# Mutating a minibinder against a streptococcal YbgA family protein

The target is a YbgA family protein from Streptococcus, or possibly one domain of it. Its binding site is mostly helical and mixes aromatic side chains with positively charged ones.

Target sequence: MTNHHLKKAQKEWAYHKYWVMGHSQYHYNQIRLLFKGNEWDTDKDDLFWSYIEDAKTLEPTKETLTTAFQHMWGYFKKEATSNEKVAYKTYIENAFFYQKELAQLIKELAVKYQKDYLFNSKFFDEGF

Starting minibinder, 65 residues: MKKKPPSNFTKKDLKEIAKILSKSEYYRYEYGSEKGILDQIEAALEDGDYKHLQEFVEFAESLLQ

Folding the sequences together gives this model.
Amino acid sequence: MTNHHLKKAQKEWAYHKYWVMGHSQYHYNQIRLLFKGNEWDTDKDDLFWSYIEDAKTLEPTKETLTTAFQHMWGYFKKEATSNEKVAYKTYIENAFFYQKELAQLIKELAVKYQKDYLFNSKFFDEGF
Amino acid sequence: MKKKPPSNFTKKDLKEIAKILSKSEYYRYEYGSEKGILDQIEAALEDGDYKHLQEFVEFAESLLQ
């Protein structure tokens, strides 16, 4: 498999990563393991897309949403204002109930602090 | 890299992990920069997300082989 195919797969994973995490920790972990060893072939590519399709069949839970929002919040933890931190702390107490507010907050922060890999992602485009 | 539980990682450990990961095109694309990688690792430690910390460590180890 050429370096071009690995680079393309890495970009696809970066696009899907947080969306998959919000839908399924199992599939997030399985896909992460496909990239171990820093090589890519057609068998891995087929598995990658199969895992993406499997994740689409699963609905987010309080646990998967909490995990996904906490991971994305990590990009802003040092730069966020006191008001932004208070908003996050309020919403993360129940990520399922406040998922729309959390998504809006994270999307606004991604633009404000110019986190390209977040606003160029499936989460940013579609939410959960 | 030293073998110890993620809960015992120091700031020096986290910086070392981020430096190793920053040499990966995958991690630089994923997290933007060495600073972006370090911010995520530090956040994971502060939150007690040891599964996420272990993922960083495992990938860094794979780059050293």
């Amino acid at each position: 498999m050429t370096n071009h195919h690995l680079k393309k797969a890495q970009k696809e994973w970066a696009y899907h990563k947080y969306w998959v995490m919000g839908h399924s920790q199992y599939h997030y972990n399985q896909i992460r393991l496909l990239f171990k060893g820093n090589e890519w072939d057609t068998d891995k590519d087929d598995l990658f897309w199969s895992y993406i399709e499997d994740a689409k069949t699963l609905e987010p839970t309080k646990e998967t949403l909490t995990t996904a929002f906490q991971h994305m919040w990590g990009y802003f933890k040092k730069e966020a204002t006191s008001n932004e931190k208070v908003a996050y702390k309020t919403y993360i107490e129940n990520a399922f109930f406040y998922q729309k507010e959390l998504a809006q907050l994270i999307k606004e922060l991604a633009v404000k602090y110019q986190k390209d890999y977040l606003f160029n992602s499936k989460f940013f485009d579609e939410g959960f | 890299m030293k073998k110890k539980p993620p809960s015992n990682f120091t700031k020096k450990d986290l910086k070392e992990i981020a430096k190793i990961l920053s040499k990966s095109e995958y991690y630089r694309y994923e997290y933007g920069s060495e600073k972006g990688i370090l911010d995520q690792i530090e956040a994971a430690l502060e939150d007690g997300d040891y599964k996420h910390l272990q993922e960083f460590v495992e990938f860094a180890e794979s780059l050293l082989q």

All structures and binding outcomes here come from computation, and none has been measured. Each mutant is built on and compared with the baseline, the best design so far. Mutations always refer to binder residues.

## G36W

G36, in binder helix 3, has no persistent target contact. With G36W, predicted affinity stays about where it was. The mutant cannot be placed reliably on the target, so the role of the tryptophan is unclear.

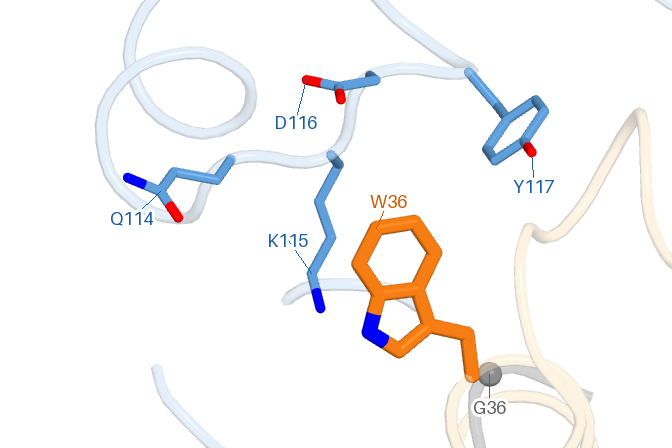
G36W near target K115 and Y117, with the old side chain gray, the new one orange and target residues blue. Dashes in these pictures mark polar contacts in a single prediction; some don't hold up in repeat predictions, and the text doesn't count them.

## D39W

D39, in helix 3, forms a salt bridge with target K78. Set against the baseline, D39W has inferior modelled binding. No dependable pose emerges. The added bulk may be hard to accommodate, but there are no contacts to confirm this.

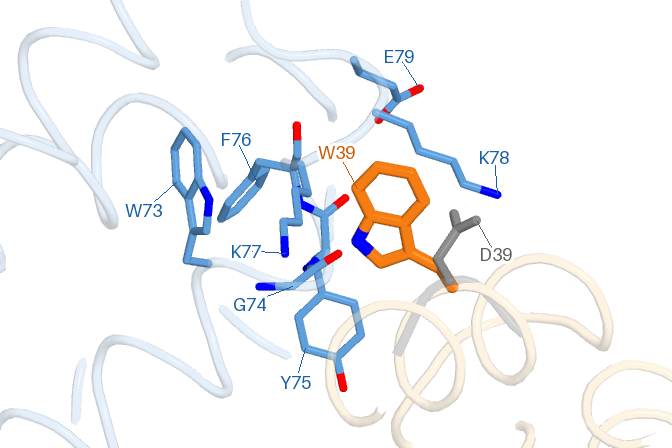
D39W laid onto the baseline's pose, with target Y75, K77 and K78.

## E58Q

E58, in helix 4, pairs with the charge of target R32. For E58Q, we'd expect binding on par with the baseline's. Q58 makes no lasting contact, while binder Y27 gains a hydrogen bond to R32 that may compensate.

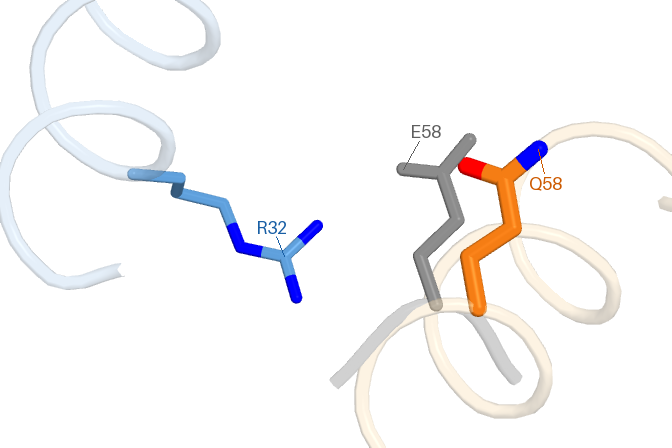
E58Q with target R32.

## Q40P

Q40, in helix 3, hydrogen-bonds to the backbone of target H71 and rests against target G74 and Y75. With Q40P, computed affinity is roughly unchanged. The pose is uncertain, so this is weak evidence that the helix tolerates proline.

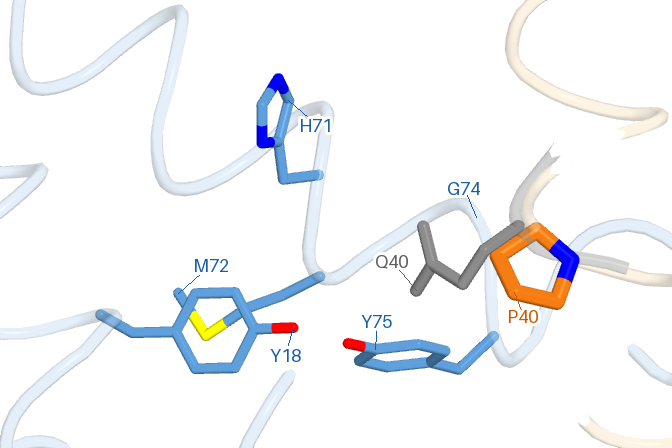
Q40P with target H71, G74 and Y75.

## A43L

A43, in helix 3, sits against target G74. Compared with the baseline, A43L is predicted to bind less well. Its placement is unreliable, but glycine lets a neighbouring helix approach closely, and leucine may be too large for the gap.

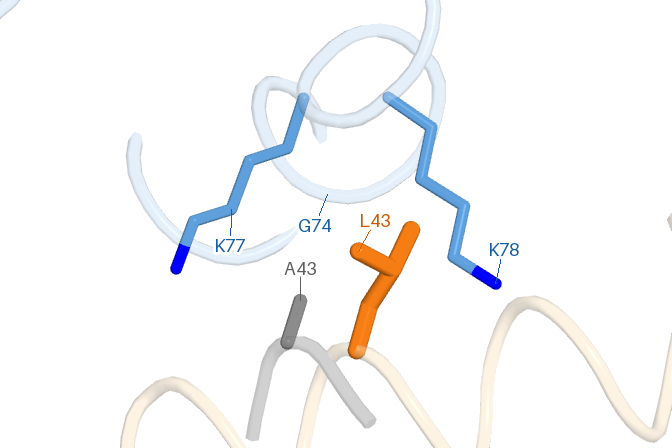
A43L with target G74, K77 and K78.

## E55D

E55, in helix 4, lies against target Y28 and R32, hydrogen-bonding to the tyrosine and forming a salt bridge with the arginine. For E55D, we'd expect binding to match the baseline's. The shorter acid keeps only the salt bridge, which suggests that charge is the main requirement here.

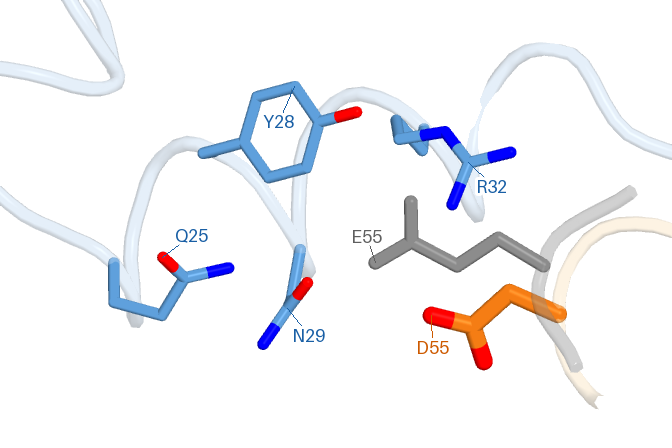
E55D with target Y28 and R32.

## E58D

This mutation shortens E58, another salt-bridge partner of target R32. With E58D, predicted affinity holds about level. D58 loses steady contact and binder Y27 again hydrogen-bonds to R32, so the bridge from position 58 appears dispensable.

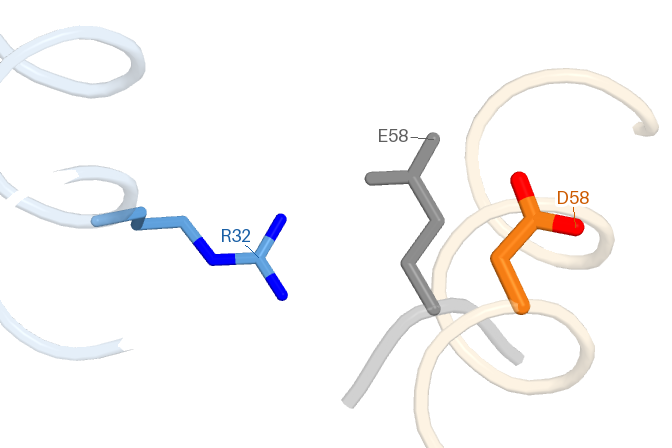
E58D with target R32.

## D49E

D49, in a binder loop, hydrogen-bonds to target H71. Set against the baseline, D49E is indistinguishable in modelled binding. Glutamate keeps the bond, perhaps because the loop can absorb its extra length.

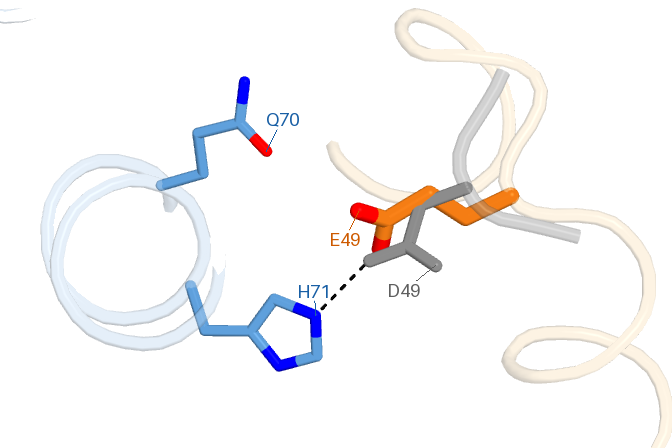
D49E with target Q70 and H71.

## E58W

Here a large aromatic replaces E58, which pairs with target R32. For E58W, we'd expect binding similar to the baseline's. W58 leans on target K36 and binder Y27 bonds to R32, apparently an even trade. The starting design remains the baseline.

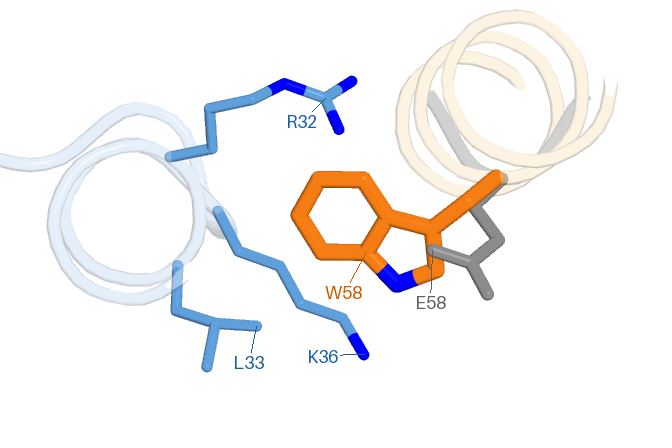
E58W with target R32, L33 and K36.

## H52Y

H52, in helix 4, touches target H71 and hydrogen-bonds to it. With H52Y, predicted affinity rises sharply, and this mutant becomes the baseline.

Y52 lies against H71 without the hydrogen bond, so the larger ring may simply cover the histidine better. Elsewhere, binder Y26 gains contact with target F35 and binder Y29 with target Q10, while the bridge from binder D39 to target K78 is among the losses. Similar shifts occur in neutral mutants, so they are unlikely to explain the gain alone.

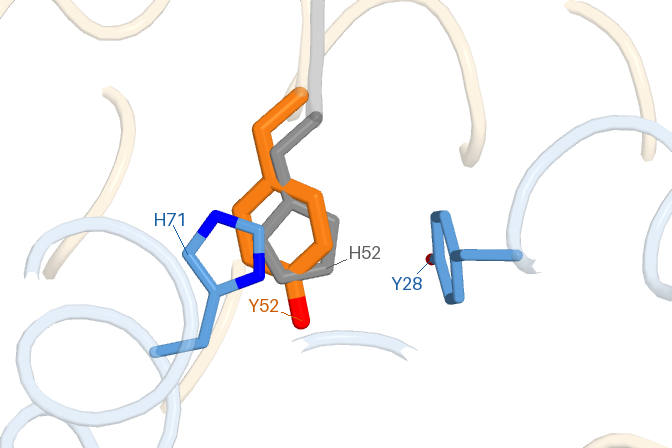
H52Y with target Y28 and H71.

## Q40K

In the new baseline, Q40 bonds to the backbone of target H71 and touches target Y75. Against that baseline, Q40K has inferior predicted binding. Lysine keeps the backbone bond but loses the Y75 contact, and its positive charge may be unwelcome on this lysine-rich stretch of the target.

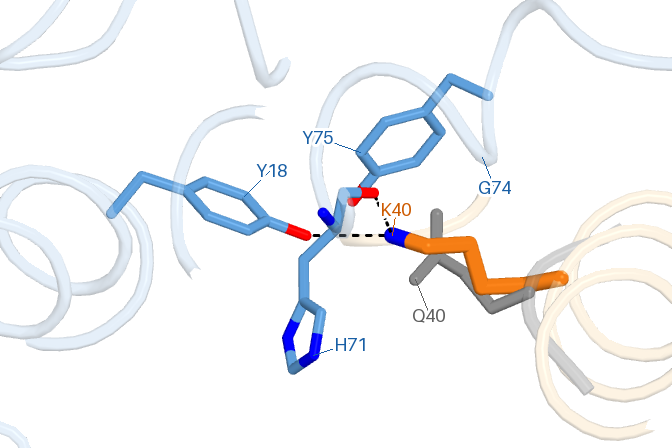
Q40K with target H71, G74 and Y75.

## E46W

E46, in helix 3, forms a salt bridge with target K77. For E46W, we'd expect weaker binding than the baseline's. Tryptophan only grazes K77, and binder D49 loses its hydrogen bond to target H71. The ring seems a poor substitute for the charge pair.

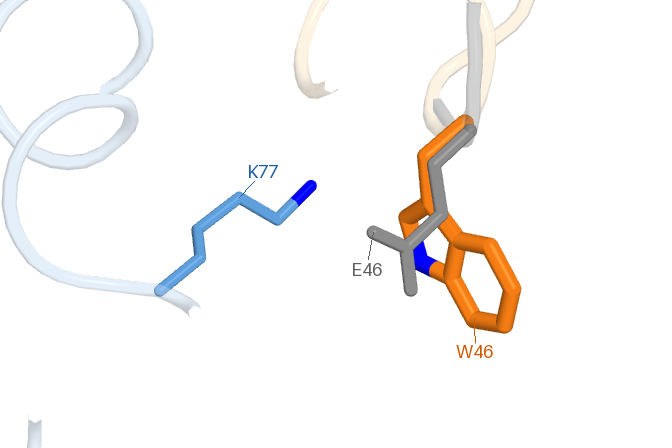
E46W with target K77.

## D47T

Neighbouring D47 also pairs with target K77. With D47T, computed affinity falls. Threonine hardly reaches the lysine, and binder E30 loses packing against target A14. Taken with E46W, this suggests that K77 is best served by keeping both acids.

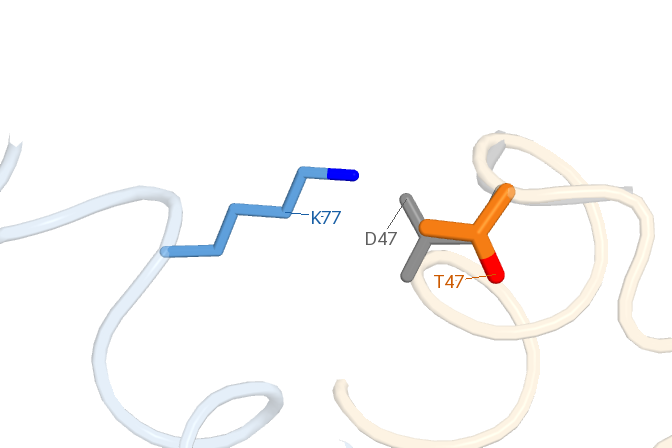
D47T with target K77.

## E30Y

E30, in helix 2, touches target A14, bonds to its backbone and forms a salt bridge with target K17. Beside the baseline, E30Y looks equivalent in modelled binding. Tyrosine spreads across target W13, A14 and K17 and hydrogen-bonds to W13, plausibly offsetting the lost bridge. The mutation is not kept.

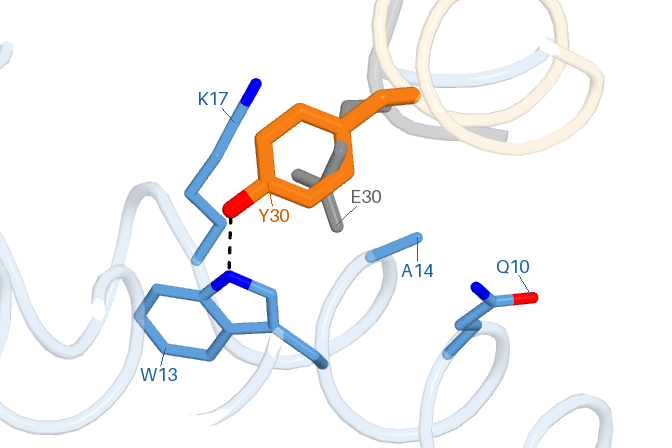
E30Y with target W13, A14 and K17.

## A43S

This mutation adds a hydroxyl to A43, which faces target G74. For A43S, we'd expect much stronger binding than the baseline's, and it is carried forward with H52Y.

Serine stays against G74 and now also touches and hydrogen-bonds to target K77, although binder Y31 loses contact with target Y75. Serine is probably small enough to fit where leucine is not, while offering a polar partner that alanine lacks.

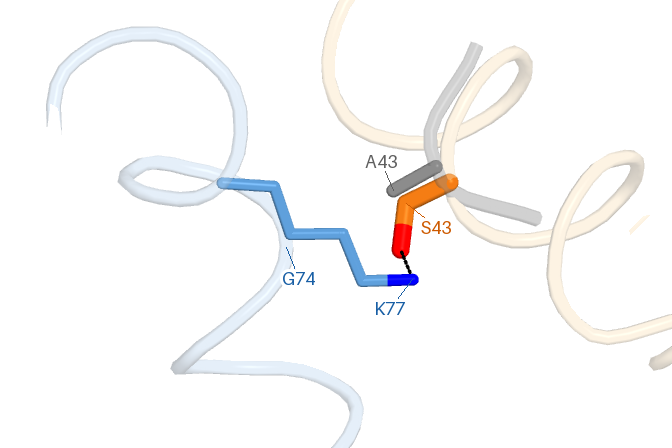
A43S with target G74 and K77.

## E55L

E55 still hydrogen-bonds to target Y28 and pairs with target R32. With E55L, predicted affinity falls steeply. Leucine makes neither interaction and only brushes target N29 and R32. Binder Y27 gains a bond to R32 without rescuing the mutant. Since aspartate is tolerated in the starting design, loss of the negative charge is the likely cause.

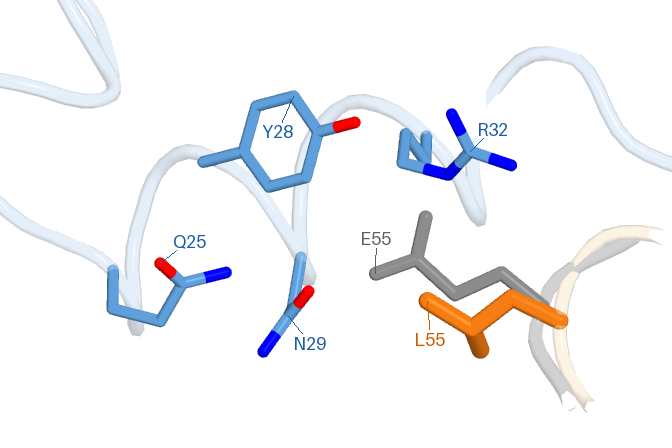
E55L with target Y28, N29 and R32.

## E30K

This mutation reverses the charge of E30, which now contacts target W13 and A14 and forms a salt bridge with target K17. Set against the baseline, E30K has superior modelled binding, and it is kept.

K30 and binder Y31 both settle against K17, while binder F59 loses contact with target K36. The new packing may help, but the contacts do not really explain why replacing a salt bridge with like charges is favored.

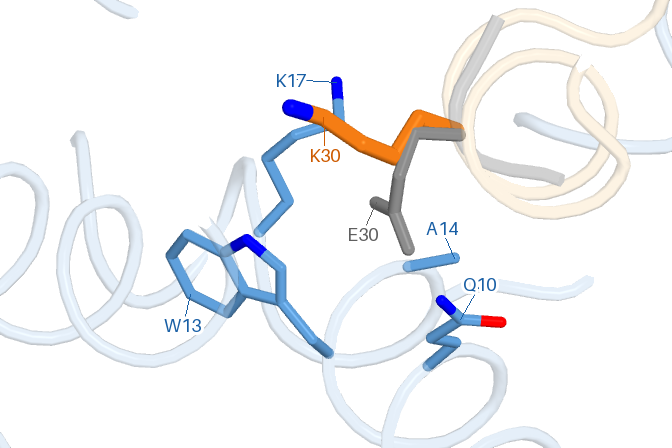
E30K with target W13, A14 and K17.

## Y26Q

Y26, in helix 2, nestles among target Q10, W13 and F35 and hydrogen-bonds to W13. For Y26Q, we'd expect binding on par with the baseline's, so tyrosine stays. Glutamine keeps the Q10 contact and bonds to the backbone of F35, and binder F59 returns to target K36. These contacts may make up for the missing ring.

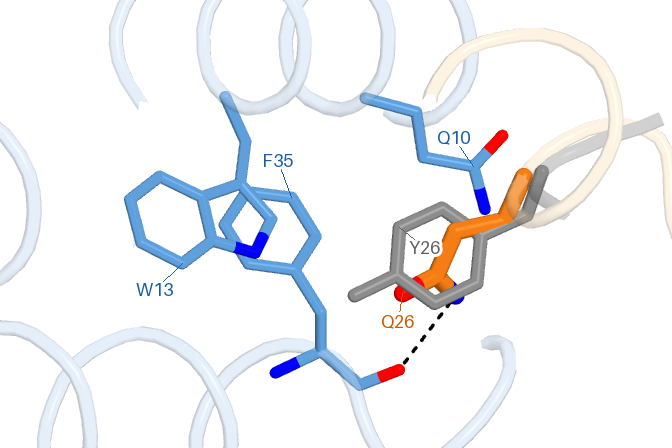
Y26Q with target Q10, W13 and F35.

## H52Y+A43S+E30K

The best design in the series carries H52Y+A43S+E30K. It is predicted to bind far better than the start, and its interface is modelled with confidence.

Final sequence: MKKKPPSNFTKKDLKEIAKILSKSEYYRYKYGSEKGILDQIESALEDGDYKYLQEFVEFAESLLQ

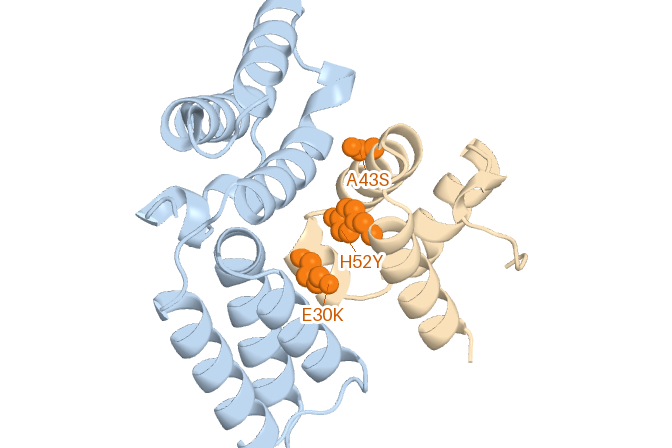
The whole complex, with the target pale blue, the binder pale orange and the side chains of H52Y+A43S+E30K as orange spheres.

## What the predictions favor against this target

The largest predicted gains come from fitting the target surface around H71, G74 and K77. The predictions favor tyrosine at binder position 52 to cover the histidine, and a small polar serine at 43 to sit over the glycine and bond to the lysine. Nearby, binder Q40 and an acid at 49 supply hydrogen bonds to target H71.

Negative charge is favored at particular places: binder 46 and 47 facing target K77, and especially binder 55 facing target R32. A positive site does not make every acid useful, however. Binder 58 accepts varied side chains, and at 30 lysine outranks glutamate. Along the rest of helix 2, binder Y26, Y29 and Y31 provide packing, although glutamine serves about as well at 26 and the other two are untested.

The predictions argue against a bulky side chain at binder 43, tryptophan at 39, lysine at 40, and trading the acids at 46, 47 or 55 for uncharged residues like those tried here.